Biochemist: Which surface of the target, a putative zinc ribbon domain-containing protein, does this 69-residue minibinder cover?

The target is MGCNRFCQSCAMPMPDDSVLGTDRDGSVNSDYCRYCYDKGEFLHDVSMEEFIDMCSEFGEQAGMTNEQMREHCSKVFPTLKRWKK

The starting binder is SEKARRRLLRRKLEKLLAFAIRQAMLKYELANHGGSMSGGRVANIRSQIERKQRLIIRLMAEIDALAAQ

In silico complex, binder last:
Amino acid sequence: MGCNRFCQSCAMPMPDDSVLGTDRDGSVNSDYCRYCYDKGEFLHDVSMEEFIDMCSEFGEQAGMTNEQMREHCSKVFPTLKRWKK
Amino acid sequence: SEKARRRLLRRKLEKLLAFAIRQAMLKYELANHGGSMSGGRVANIRSQIERKQRLIIRLMAEIDALAAQ
Repeated sequence: MGCNRFCQSCAMPMPDDSVLGTDRDGSVNSDYCRYCYDKGEFLHDVSMEEFIDMCSEFGEQAGMTNEQMREHCSKVFPTLKRWKK
Repeated sequence: SEKARRRLLRRKLEKLLAFAIRQAMLKYELANHGGSMSGGRVANIRSQIERKQRLIIRLMAEIDALAAQ
């Protein structure tokens, strides 16, 4: 049950190829979703902390406090390929 | 204008990501703790997952339409 492939920028599940981003030549990229990565470039040219802030802003609309969303993203995002040191 | 369109697109992407993250957390909770939950709580979590899925699909369609000029 559930998805084994997650966007390495935002942690979004990517259960099939329809949500994958693309490389510069238009071929699919299995590391990133199309909402983060398009034609070889990240759509959000921001720091990890700025990206966490952006995602946290809508936490309450998604059913949790913005602080809870921020705490979750702060634990998860550093483990993703885009943000690993 | 192009600026206004890009700003709206960015806000929709941020909202999509927040909904997707919340849905993933709910799915994780169900998978790892569902056996110890009451049936009513399980049904409630599944209902939330399904509602988030519909919102996610709608946001994806809105983003795709906005991006496709």

Structural biologist: A largely hydrophobic patch, formed by the target's helical residues Phe51, Met54, Cys55, Phe58 and Ala62 and its loop residues Cys10, Met12 and Tyr35. The binder's first helix covers most of it, with help from the second. All structures and outcomes here are computed predictions, not measurements.

Biochemist: With the start as our baseline, what does Leu16→Pro/Phe19→Tyr do?

Structural biologist: It ranks worse. In the first helix, Leu16 lies against target Tyr35, and Phe19 against target Gln61 and Ala62. The variant cannot be placed reliably on the target. Proline may disrupt the helix, but the two substitutions are not separated.

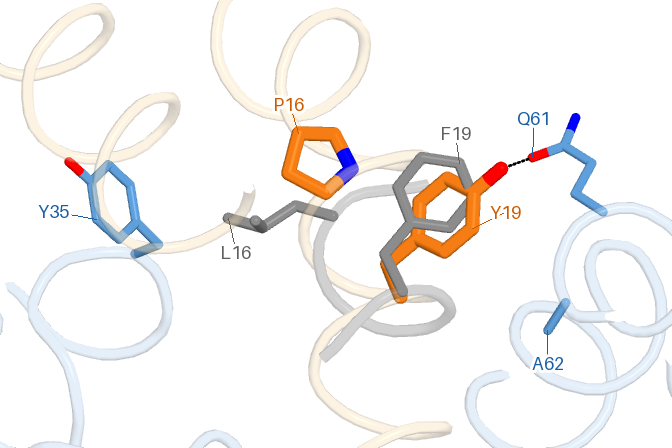
Leu16→Pro/Phe19→Tyr near target Tyr35, Gln61 and Ala62, with old side chains gray, new ones orange and target residues blue. Here and below, any dashes link polar atoms that lie close in one sampled model; the text goes by what most predictions agree on, which may be fewer bonds.

Biochemist: What about Leu13→Val/Ala18→Met?

Structural biologist: Predicted binding is weaker. Leu13 originally touches target Tyr35 and Ala18 target Phe58, while the new contacts are uncertain. Valine is less suited to helices and methionine needs more room than alanine, so either could contribute.

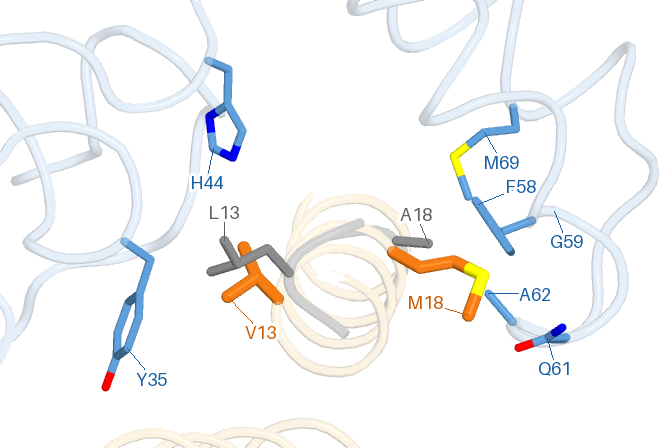
Leu13→Val/Ala18→Met, with target Tyr35, His44 and Phe58 among the residues drawn.

Biochemist: And Met25→Asp/Met60→Trp?

Structural biologist: A predicted loss. Met25 meets target Met64 and His72, while Met60, in the second helix, rests on target Tyr35. No dependable arrangement emerges afterward. A charge in a greasy contact or an oversized ring might be responsible.

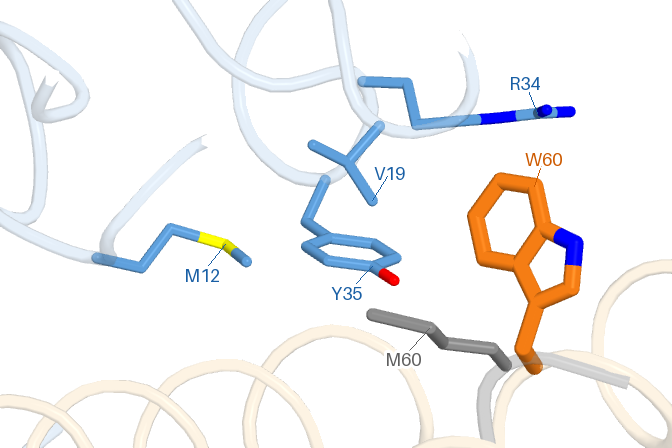
Met60→Trp beside target Met12, Val19, Arg34 and Tyr35.

Biochemist: How does Phe19→Val fare?

Structural biologist: It ranks worse than the baseline. The ring that covers target Gln61 and Ala62 is removed, and the binder's placement becomes uncertain. This particular sequence may have little contact to spare.

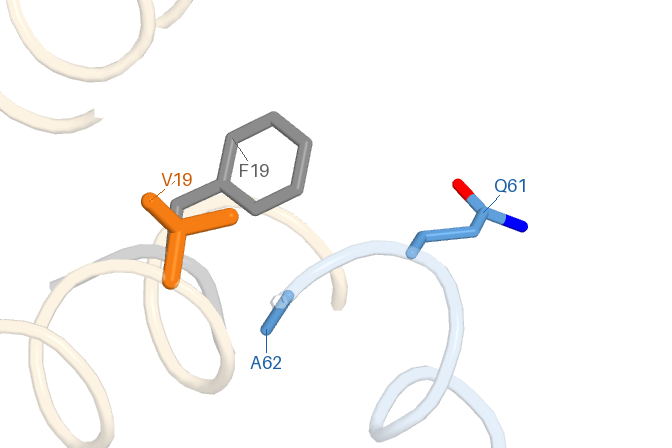
Phe19→Val next to target Gln61 and Ala62.

Biochemist: What comes of Ala24→Ser?

Structural biologist: The ranking is about the same, so the baseline stays. Ala24 only grazes target Pro13, and serine brushes target Phe6, Ala11 and Pro13. Binder Arg22 also picks up target Met64, but these additions seem to count for little.

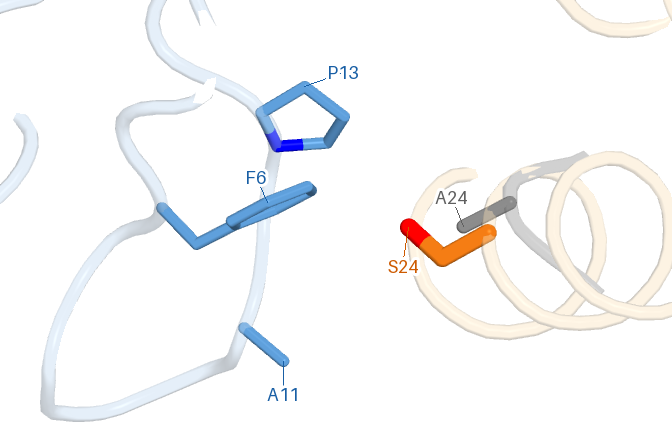
Ala24→Ser with target Phe6, Ala11 and Pro13.

Biochemist: And the round with Glu14→Phe?

Structural biologist: Predicted binding is far stronger, and this becomes the baseline. Glu14, in the first helix, lies on target Met54 and Phe58, close to the like charge of target Glu57. Phenylalanine keeps that packing and adds target His44, Phe51 and Cys55, while binder Arg22 gains target Met64. The likely benefit is twofold: a repulsion disappears, and a nonpolar ring fills a hydrophobic site.

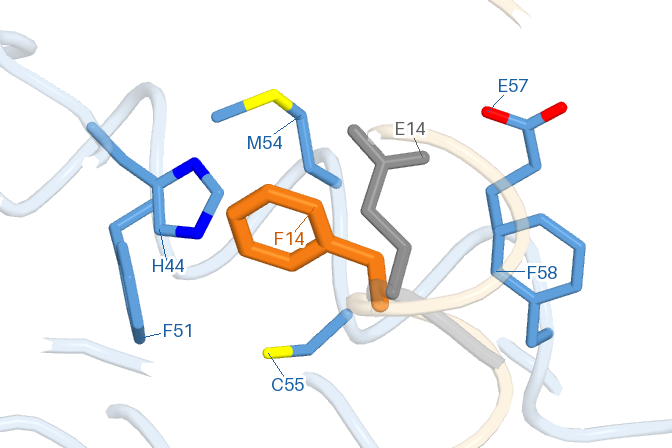
Glu14→Phe among target His44, Phe51, Met54, Cys55, Glu57 and Phe58.

Biochemist: What does Ala18→Trp/Ile63→Met do from there?

Structural biologist: It brings a large predicted loss. Ala18 sits against target Phe58 and Ile63 against target Tyr35, but the variant has no trustworthy bound structure. I suspect tryptophan crowds the interface, though the change at 63 could share the blame.

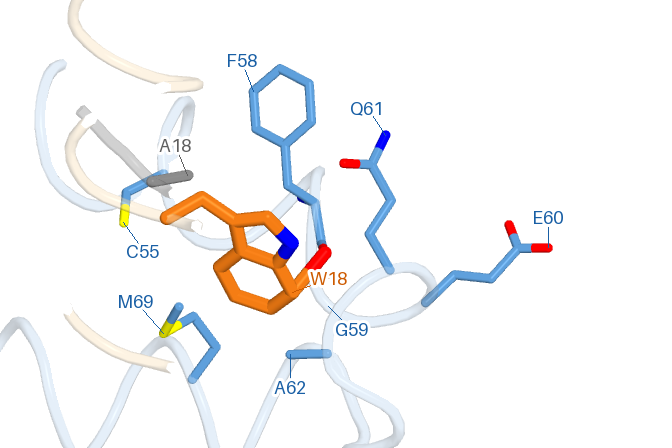
Ala18→Trp, with target residues including Cys55, Phe58, Ala62 and Met69.

Biochemist: How about Phe19→Arg/Asp64→Ala?

Structural biologist: The predicted effect is negative. Arg19 keeps the contacts with target Gln61 and Ala62 and adds a hydrogen bond to the Gln61 backbone, but Ala64 gives up the salt bridge to target Arg34. Binder Lys15 also loses its hydrogen bond to Gln61, and binder Leu17 leaves target Phe51 and Cys55. Together these losses probably outweigh the new bond.

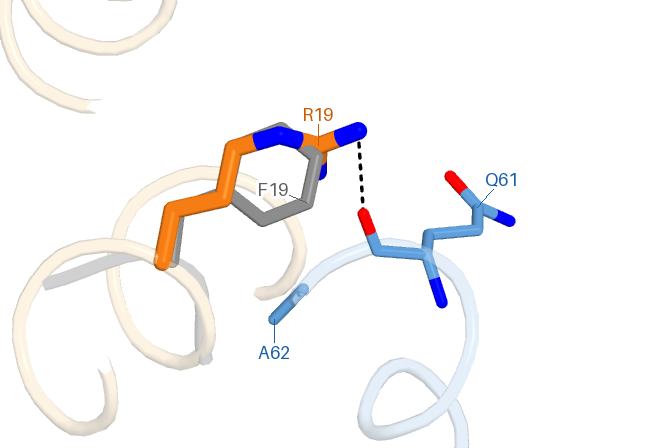
Phe19→Arg beside target Gln61 and Ala62.

Biochemist: What happens with Arg22→Pro?

Structural biologist: It ranks far worse. Arg22 lies along target Ala62 and Met64, and with proline the binding geometry is unresolved. Proline lacks the backbone hydrogen needed for helical bonding, so it probably distorts the main contact helix.

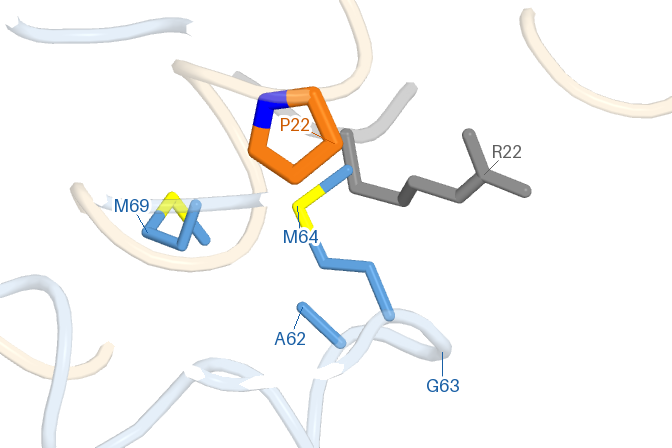
Arg22→Pro near target Ala62, Gly63, Met64 and Met69.

Biochemist: And Met60→Tyr?

Structural biologist: Predicted binding weakens. Tyrosine retains methionine's contact with target Tyr35 and reaches target Val19, while target Met12 trades binder Ala20 for Leu17. The contacts don't clearly explain the loss, though a flexible chain may fit here better than a rigid ring.

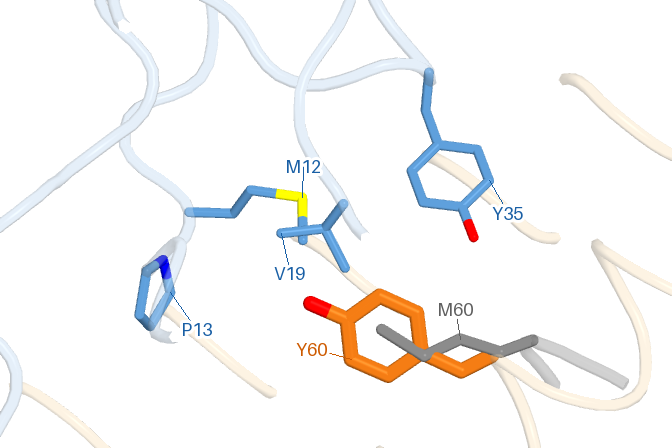
Met60→Tyr with target Met12, Pro13, Val19 and Tyr35.

Biochemist: Where does Arg11→Leu/Met25→Arg land?

Structural biologist: Far below the baseline in rank. In that baseline, Arg11 forms a salt bridge with target Glu57 and leans on target Phe58, whereas leucine merely skims Phe58. Arg25 keeps target Met64 but loses His72. Binder Lys52 drops its hydrogen bond to the backbone of target Ala62, although binder Ile21 and Arg22 gain target His72 and Gly63, respectively. Both the lost charge pair and the new charge at 25 are plausible causes.

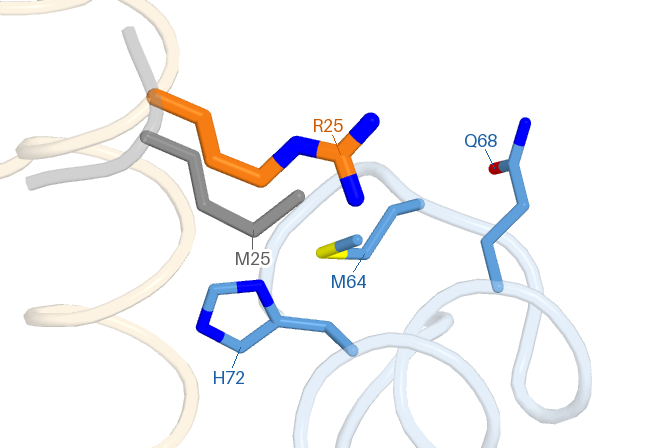
Met25→Arg beside target Met64, Gln68 and His72.

Biochemist: What about Phe14→Pro/Phe19→Val?

Structural biologist: The predicted effect is strongly negative. Pro14 still touches target Met54 and Phe58 but no longer His44, Phe51 or Cys55, and Val19 keeps only target Ala62. Among other shifts, binder Arg11 leaves target Phe58 and binder Arg6 pairs with target Glu41. That new salt bridge apparently cannot offset the lost packing and possible helix strain.

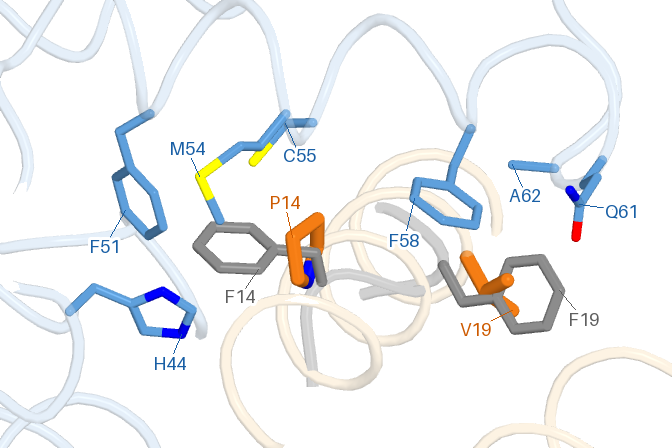
Phe14→Pro/Phe19→Val, with target residues including Phe51, Met54, Phe58 and Ala62.

Biochemist: How does Arg22→Ile compare?

Structural biologist: It ranks worse. Isoleucine preserves the contacts with target Ala62 and Met64 and adds Gly59 and Met69, so the contacts alone don't explain it. Arginine's greater preference for helices may matter.

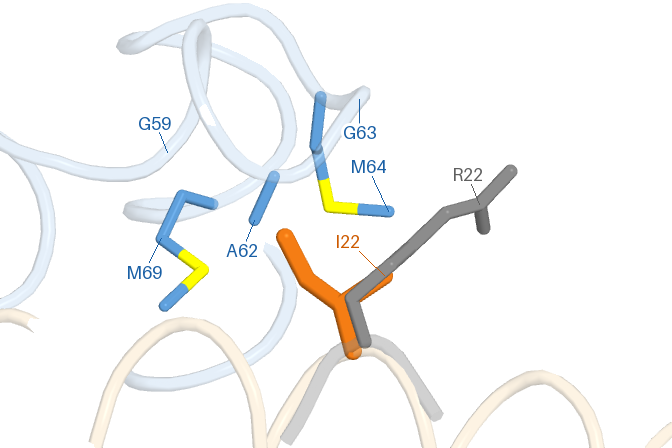
Arg22→Ile among target Gly59, Ala62, Gly63, Met64 and Met69.

Biochemist: And Phe19→Val alone, on the current baseline?

Structural biologist: A predicted gain, and it is carried forward. Valine holds target Ala62 and releases target Gln61, which binder Lys15 now lies against. Binder Leu17 loses target Phe51, and binder Lys52 its packing with Ala62, so the reason is not obvious. The same substitution ranks worse in the starting design, so perhaps the ring becomes dispensable once Phe14 anchors the helix. This also points to proline as the problem in Phe14→Pro/Phe19→Val.

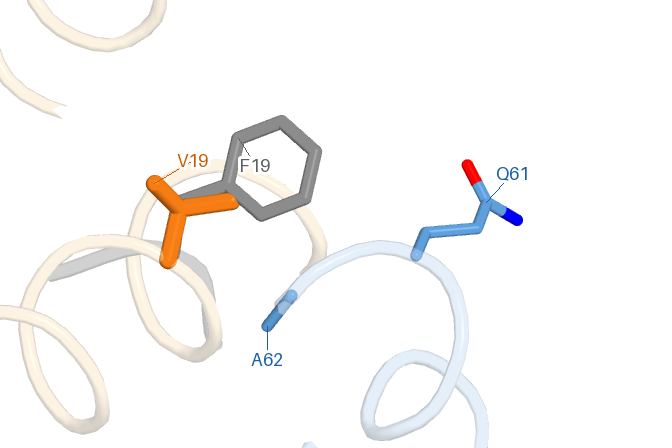
Phe19→Val alongside target Gln61 and Ala62.

Biochemist: What does Ala20→Phe give?

Structural biologist: Weaker predicted binding. Either side chain touches target Met12, so the ring finds no new partner, and binder Ile21 loses target Phe77. The extra bulk may nudge the helix out of position.

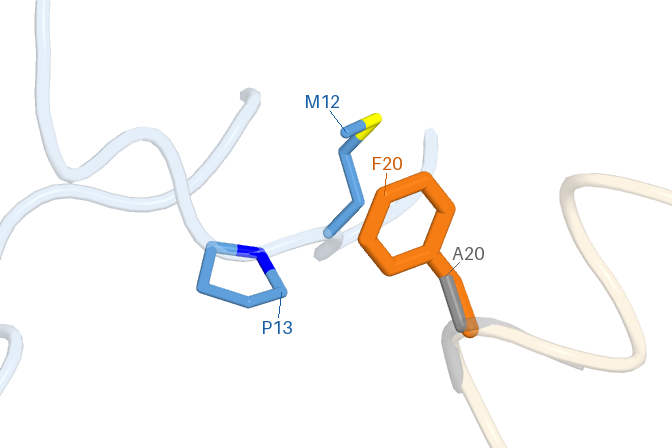
Ala20→Phe near target Met12 and Pro13.

Biochemist: And Arg58→Lys?

Structural biologist: Essentially no change in rank, and it is not kept. Neither side chain at this second-helix position makes lasting contact with the target, and the positive charge is conserved.

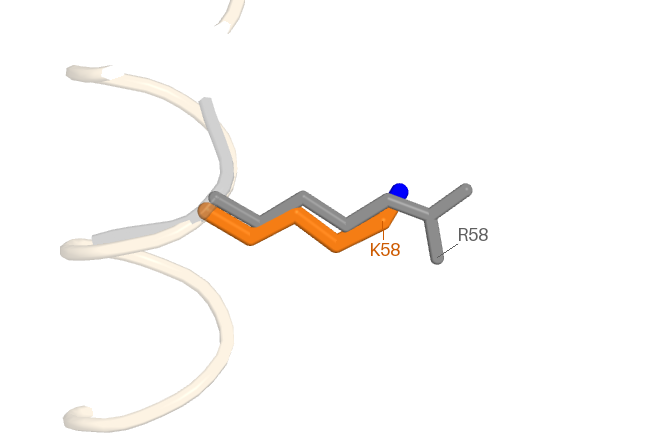
Arg58→Lys, with no target residue close enough to be drawn.

Biochemist: What follows from Lys15→Leu?

Structural biologist: The predicted effect is about neutral, so lysine stays. Both lie against target Phe58 and Gln61, but leucine cannot make the hydrogen bond to Gln61. That bond may be worth little, or nonpolar contact may compensate.

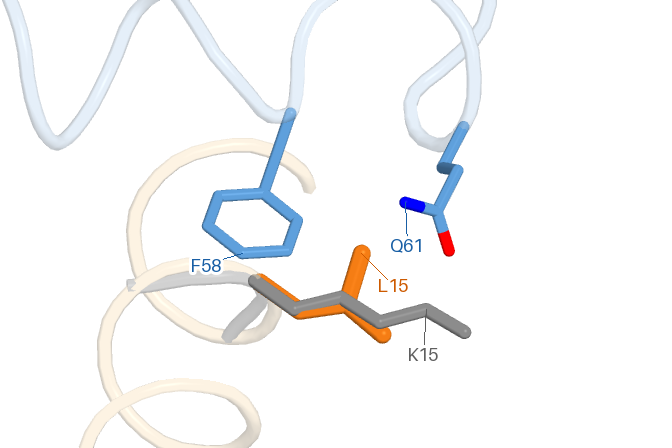
Lys15→Leu beside target Phe58 and Gln61.

Biochemist: How does the round with Leu13→Ile/Leu17→Phe turn out?

Structural biologist: It ranks better, and both substitutions join the baseline. Ile13 keeps target Tyr35 and adds His44. Where Leu17 touches target Cys10 and Cys55, Phe17 also reaches Tyr35, Cys36 and Phe51. Binder Leu16 and Met60 both gain target Met12. Fuller packing of the hydrophobic patch probably helps, though neither substitution can be credited alone.

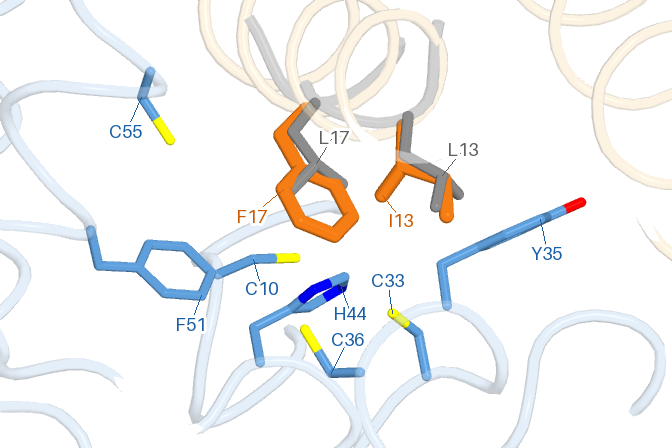
Leu13→Ile/Leu17→Phe among target Cys10, Cys33, Tyr35, Cys36, His44, Phe51 and Cys55.

Biochemist: Which design is best overall?

Structural biologist: That one, carrying Leu13→Ile/Glu14→Phe/Leu17→Phe/Phe19→Val. It ranks far better than the start, and its interface is predicted with confidence.

Its sequence is SEKARRRLLRRKIFKLFAVAIRQAMLKYELANHGGSMSGGRVANIRSQIERKQRLIIRLMAEIDALAAQ

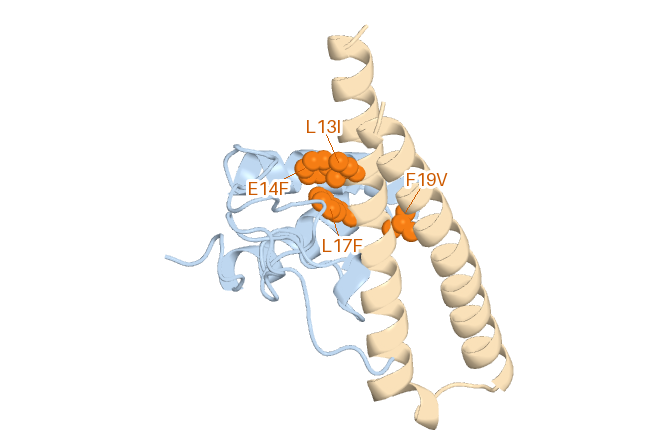
The whole final complex, with the target pale blue, the binder pale orange and side chains that differ from the start as orange spheres.

Biochemist: So what does this target want from a binder?

Structural biologist: The predictions favor an unbroken first helix presenting nonpolar side chains. The clearest preference is phenylalanine at binder position 14, against target Phe51, Met54 and Phe58. Ile13 and Phe17 are favored as a pair, and valine at 19 once Phe14 is present. Around that core, the best design keeps alanine at 18 and 20, arginine at 22, methionine at 25 and 60, and salt bridges from Arg11 and Asp64 to target Glu57 and Arg34, although the evidence at 11, 18, 25 and 64 comes only from paired substitutions. The predictions argue against proline in the contact helix, negative charge beside target Glu57, and bulky rings at binder positions 20, 60 and probably 18.